User: The target is the 4'-phosphopantetheinyl transferase domain-containing protein from Fungi incertae sedis.

Target sequence: MILGIGVDVLHVPRLQRLVRLRPERFLTRILTKVEQSEFRQQLREMELTTGQAEAAVTSPPPVKTVVPKAIESDASIRYLATRWALKEATYKALYPRHKLVWQDVTVYKKDGKPGLLIHGQENLGIASSHASVSHDGEYVFAQVVLESR

Starting minibinder: NKEEEDRKEYNRLEKIIFKEIDDIDDDDEDAAVLKKEIQNDAEFDFGSGKATLYDVKLFYKMLLRFLDDFN

This is the structural model for those sequences.
Amino acid sequence: MILGIGVDVLHVPRLQRLVRLRPERFLTRILTKVEQSEFRQQLREMELTTGQAEAAVTSPPPVKTVVPKAIESDASIRYLATRWALKEATYKALYPRHKLVWQDVTVYKKDGKPGLLIHGQENLGIASSHASVSHDGEYVFAQVVLESR
Amino acid sequence: NKEEEDRKEYNRLEKIIFKEIDDIDDDDEDAAVLKKEIQNDAEFDFGSGKATLYDVKLFYKMLLRFLDDFN
Repeated sequence: MILGIGVDVLHVPRLQRLVRLRPERFLTRILTKVEQSEFRQQLREMELTTGQAEAAVTSPPPVKTVVPKAIESDASIRYLATRWALKEATYKALYPRHKLVWQDVTVYKKDGKPGLLIHGQENLGIASSHASVSHDGEYVFAQVVLESR
Repeated sequence: NKEEEDRKEYNRLEKIIFKEIDDIDDDDEDAAVLKKEIQNDAEFDFGSGKATLYDVKLFYKMLLRFLDDFN
């Protein structure tokens, strides 16, 4: 039985502007701790791979959170846009019955397909979740279907 | 009656939405563009005449989440 359906369409430049304005706040508010760890590791790997390894060797260790410029790369923006759109779609699938926050949803990938870990899923009556993401030009589209038992 | 109450709530929320958008800080180029984009979304959604009370309430909740996250 379908419990809810949610869709979200994101204009990627809007997300890029949010990231430029408040990069650290964006990460800590939108991503769960697991996602933040994964993303920051990917940012470090990108900097090493793109020849920023020489700068990283000479750079002081990060004591305070300094968001690297790699966050604006196409790969980084795609990572963030996908999670934003999926979490928005998930929110809409349960609205108005339940009003999730960003931290209630962790997006993971298995075999290239997005999956959702929704906090309190059993108490929300969610037996399974289904997600799909598509990109075209400057847009990301996400769809989420939640099934009850 | 229910229809009249829904219409009054729609009009009340619409006014609040446009006021909150007008109050968005636009002292940075990125902030100014974001403000304009949100204004355009609201005008598109509500200008069609097809928005329901559900649509207005959802828009308002999404706006509040945005403002809370990026104030």

Expert: However plausible, the structures and binding effects described here are computed predictions, not measurements.

User: What does the swap L34I do to the binder?

Expert: Leu34 is in helix 2, and its contacts are unknown because the starting design has no reliable placement on the target. Predicted affinity decreases. The isoleucine variant cannot be placed either, so no contact explains the loss, and the start remains the working design.

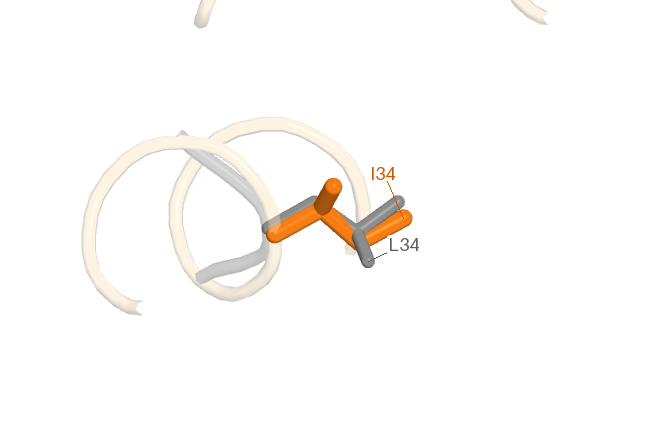
L34I, with the old binder overlaid on the new pose, the old side chain gray and the new one orange; target residues, blue when shown, are too distant to draw. The close-ups each come from a single predicted structure, whose polar contacts are dashed; the discussion ignores those that don't recur across predictions.

User: What about R65A, in helix 3?

Expert: Arg65 likewise has no assignable partners. Trimming it to alanine decreases predicted affinity. A long, positive side chain is gone, but the pose is too uncertain to say why that matters.

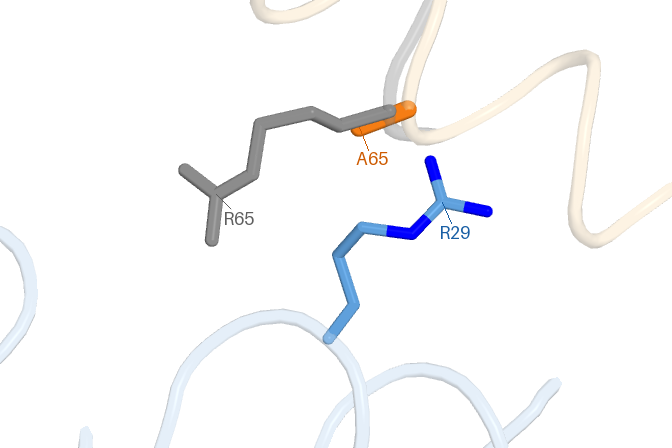
R65A, with the old binder overlaid on the new pose and target Arg29 drawn.

User: And F66L next door?

Expert: What Phe66 touches is also unknown, and predicted affinity decreases with leucine. The position stays hydrophobic while losing its ring, but no dependable pose emerges to interpret. Phenylalanine is kept.

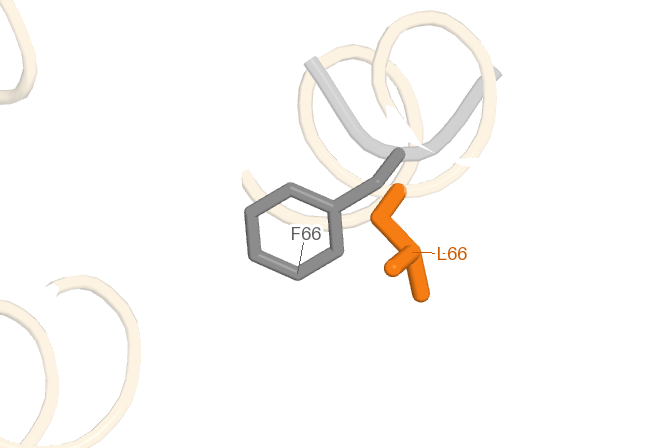
F66L, with the old binder overlaid on the new pose and no target residue near enough to draw.

User: How does I38V fare?

Expert: Ile38, in helix 2, has no established contacts. This round also brings a decrease in predicted affinity. Valine is one carbon smaller, but with the binder still unplaced, the cause is open.

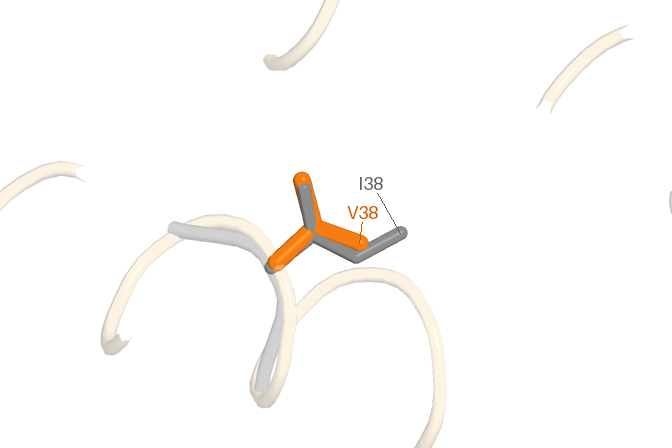
I38V, with the old binder superposed on the new pose and no target residue in range.

User: What happens with R65H?

Expert: The comparison is still with the start, where Arg65's partners are unresolved. Predicted affinity decreases, and the pose remains uncertain. Since both histidine and alanine fall short, arginine's reach or charge may matter.

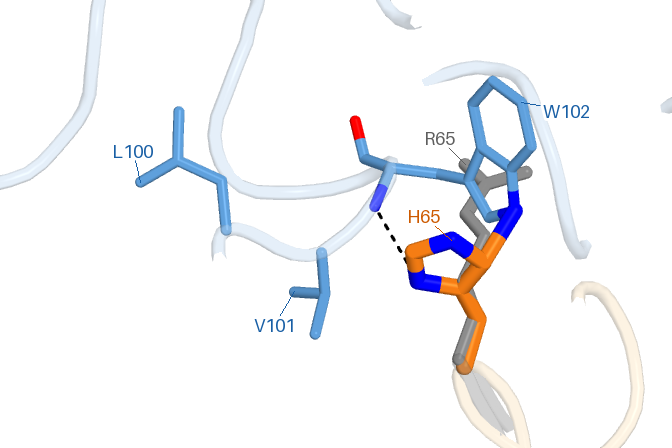
R65H, with the old binder overlaid on the new pose and target Leu100, Val101 and Trp102 drawn.

User: What about D28M+F66W+D69R together?

Expert: Asp28 lies in a binder loop, and Phe66 and Asp69 in helix 3, all without known contacts. The combination decreases predicted affinity and is dropped. It gives no trustworthy pose, and no single swap can be blamed.

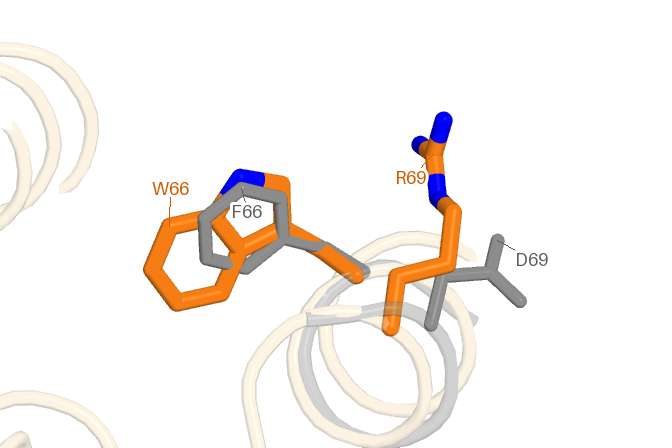
D69R and F66W, with the old binder overlaid on the new pose and no target residue close enough to show.

User: And D69L alone?

Expert: Asp69 is a small, acidic residue near the end of helix 3, with no defined partner. Predicted affinity increases greatly, and this becomes the working design. The binder now has a well-defined pose, with Leu69 nestled against target Leu18, Arg25, Phe26, Arg29, Ile30 and Trp84. Despite the arginines, much of this patch is hydrophobic, so it probably welcomes leucine where burying a charge would be costly.

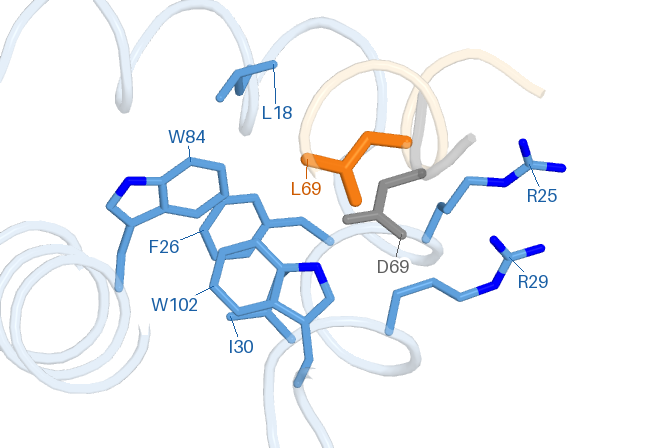
D69L among target Leu18, Arg25, Phe26, Arg29, Ile30, Trp84 and Trp102.

User: From there, what does D41F+R65E+D68E do?

Expert: Binder Asp41, in helix 2, forms a salt bridge with target Arg14, and binder Asp68, in helix 3, has a salt bridge and a backbone hydrogen bond with target Arg29. Binder Arg65 pairs with the target's Glu88, rests on its Tyr91 and Trp102, and hydrogen-bonds to its Leu100 backbone.

Predicted affinity decreases sharply, so the swaps are discarded. The variant has no reliable pose. Removing the charge at 41 and setting an acid near target Glu88 could both hurt, but this round cannot separate the three changes.

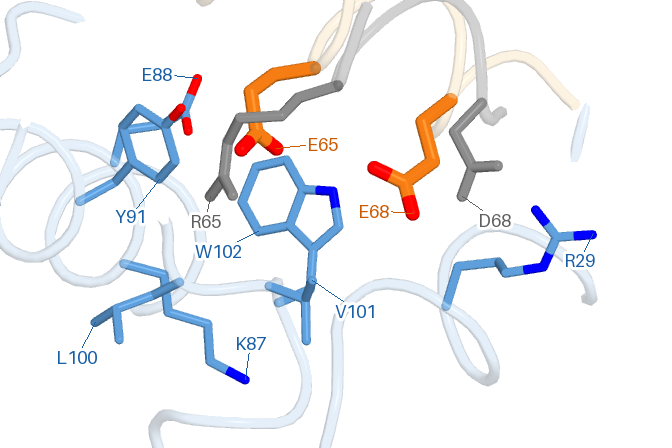
R65E and D68E, overlaid on the earlier design's pose, with target residues including Arg29, Glu88, Tyr91 and Trp102.

User: What about K61S?

Expert: Lys61, in helix 3, lies against target Tyr91, Tyr95 and Lys99. With serine, predicted affinity increases, and the swap joins the working design. Ser61 still touches both tyrosines and adds a hydrogen bond to Tyr91, while binder Lys57 gains a backbone hydrogen bond to target Tyr95. A small polar side chain may let the helix settle better, and it removes a positive charge near target Lys99.

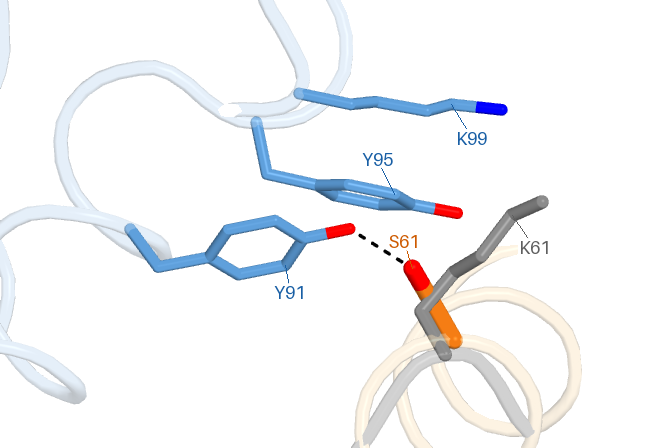
K61S with target Tyr91, Tyr95 and Lys99.

User: How does I38L compare?

Expert: Ile38 only grazes target Arg14. Predicted affinity is essentially unchanged, so the working design keeps isoleucine. Leucine makes the same marginal contact, which may be why the exchange matters so little.

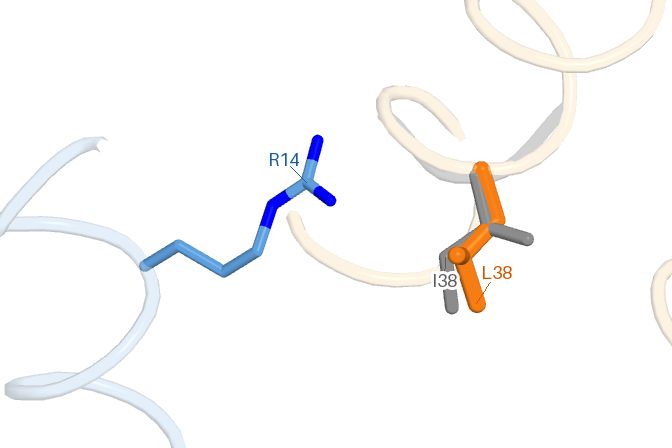
I38L beside target Arg14.

User: And M62K?

Expert: Met62, in helix 3, fits against target Glu88, Tyr91 and Lys92. There is a large decrease in predicted affinity, and methionine stays. Lys62 brings its positive charge close to target Lys92. Binder Ser61 also loses its packing against target Tyr91, and hydrogen bonds from binder Arg65 to target Leu100 and binder Leu69 to target Arg25, both involving backbone, disappear. Repulsion and lost packing plausibly unsettle the helix along its length.

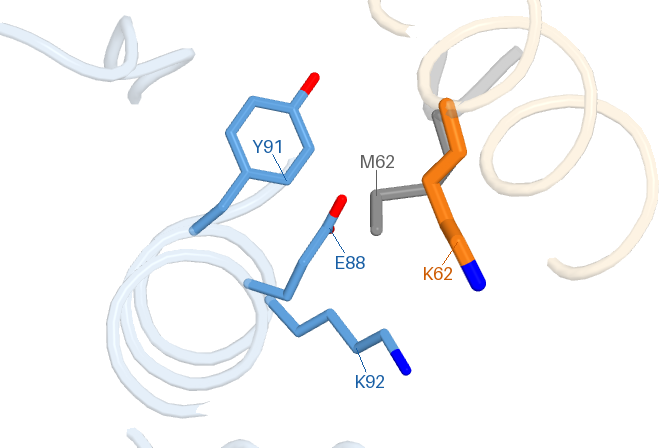
M62K with target Glu88, Tyr91 and Lys92.

User: What does R65V do?

Expert: Arg65 has its salt bridge to target Glu88, along with contacts to the target's Tyr91, Trp102 and Leu100 backbone. Valine decreases predicted affinity steeply and is not kept. Of those partners, it retains only Trp102. Elsewhere, binder Met62 loses target Lys92, binder Tyr54 gains target Pro96, and binder Asp68 shifts its backbone hydrogen bond from target Arg29 to Arg25. A short nonpolar residue apparently cannot replace arginine's combination of reach, charge and hydrogen bonding.

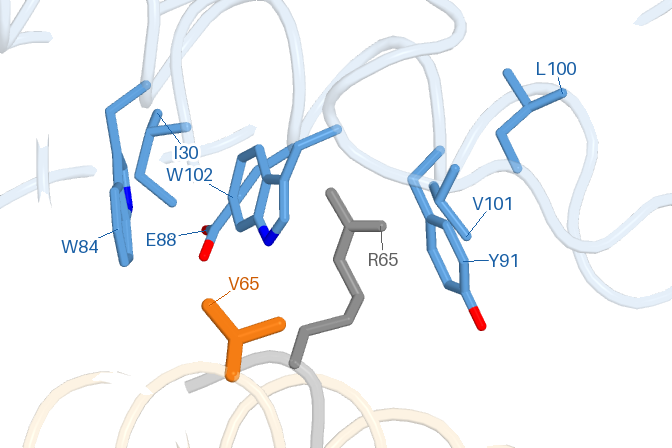
R65V with target residues including Glu88, Tyr91, Leu100 and Trp102.

User: What about I38L+F44A+D45L?

Expert: All three are in helix 2, where Ile38 brushes target Arg14, and Phe44 and Asp45 make no consistent contact with the target. Predicted affinity increases, and all three enter the working design.

Leu38 still only skims Arg14, and Ala44 and Leu45 find no lasting partner. Binder Asp68 moves its backbone hydrogen bond from target Arg29 to Arg25, which binder Leu69 no longer leans on. These contacts do not explain the gain. An effect on the binder's own fold is possible, since alanine and leucine favor helices. I38L was neutral alone, which suggests the other swaps are involved without singling out either.

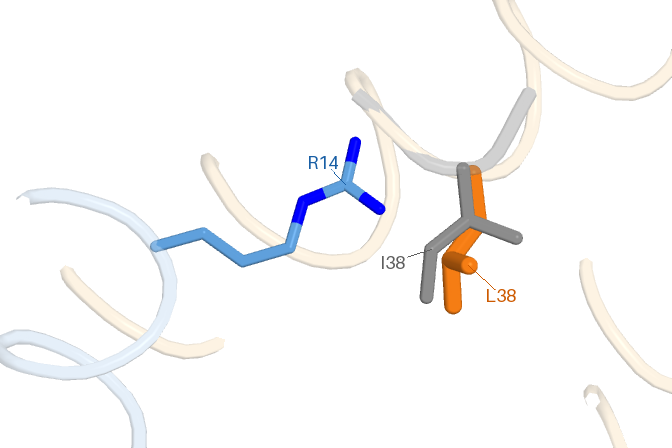
I38L with target Arg14 drawn.

User: How does M62Q fare?

Expert: Met62 again sits against target Glu88, Tyr91 and Lys92. Predicted affinity decreases, leaving the working design as it is. Gln62 hydrogen-bonds to Glu88 but lacks methionine's packing, and the polar bond seems not to repay that loss. The setback is smaller than with lysine, consistent with glutamine bringing no repelling charge.

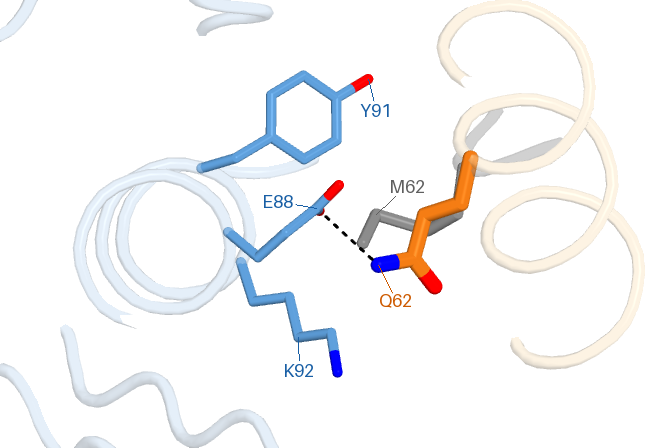
M62Q with target Glu88, Tyr91 and Lys92.

User: And E37Q+M62G+F66Y?

Expert: Binder Glu37, in helix 2, forms a salt bridge with target Arg14. Binder Met62 has the packing just described, and Phe66 rests against target Leu18 and Trp84. Together the swaps greatly decrease predicted affinity, and none is kept.

Gln37 touches and hydrogen-bonds to Arg14 without the charge pairing, Gly62 has no stable contact, and Tyr66 keeps phenylalanine's partners. Binder Arg65 also loses its bond to the target's Leu100 backbone. Glycine is a reasonable suspect, as it removes packing and tends to destabilize helices, but its share is not isolated.

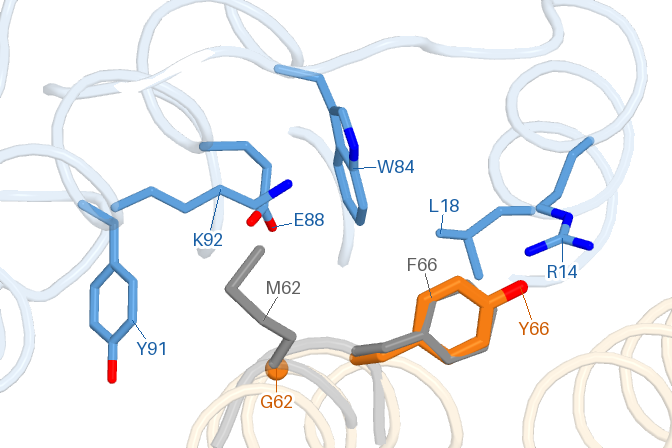
F66Y and M62G with target Arg14, Leu18, Trp84, Glu88, Tyr91 and Lys92.

User: What about S61Y?

Expert: Ser61 touches target Tyr91 and Tyr95, hydrogen-bonding to the former. Predicted affinity decreases with tyrosine, so serine stays. Tyr61 lies against target Tyr95 and Lys99 but loses Tyr91, and binder Lys57's backbone bond to Tyr95 vanishes. That bond is also absent with lysine at 61, suggesting that bulky residues hinder a close fit.

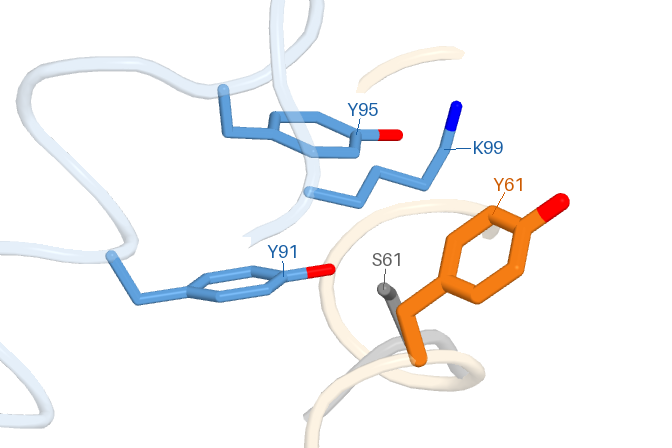
S61Y with target Tyr91, Tyr95 and Lys99.

User: Which design is best overall, and what does this target want?

Expert: The best carries I38L+F44A+D45L+K61S+D69L, with a confidently modelled interface and far higher predicted affinity than the start.

Final sequence: NKEEEDRKEYNRLEKIIFKEIDDIDDDDEDAAVLKKELQNDAEALFGSGKATLYDVKLFYSMLLRFLDLFN

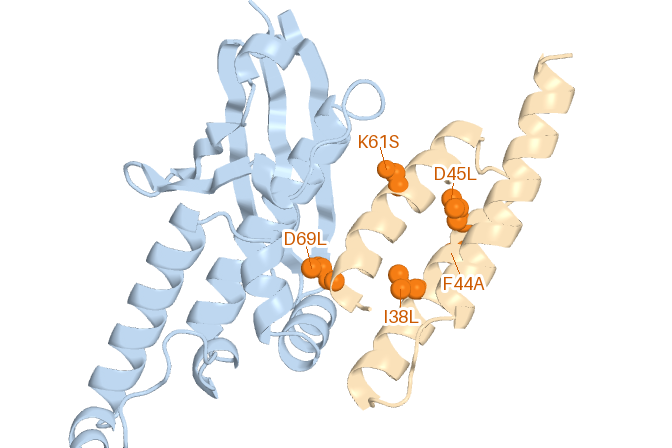
The whole final complex, with the target pale blue, the binder pale orange and side chains that differ from the start as orange spheres.

The predictions favor an interface carried chiefly by binder helix 3. Position 69 suits a hydrophobic residue such as leucine, facing target Leu18, Phe26, Ile30 and Trp84, with binder Phe66 alongside. Position 65 suits arginine, which reaches target Glu88, nearby aromatic rings and the Leu100 backbone. Position 62 favors methionine's uncharged packing, and 61 a small polar residue beside target Tyr91 and Tyr95.

Around these, binder acids pair with target arginines: Asp30 with Arg20, Glu37 and Asp41 with Arg14, and Asp68 with Arg29. None is tested alone, so their individual worth is uncertain. The predictions argue against burying a charge at 69, shortening Arg65, putting lysine or glutamine at 62, and crowding position 61.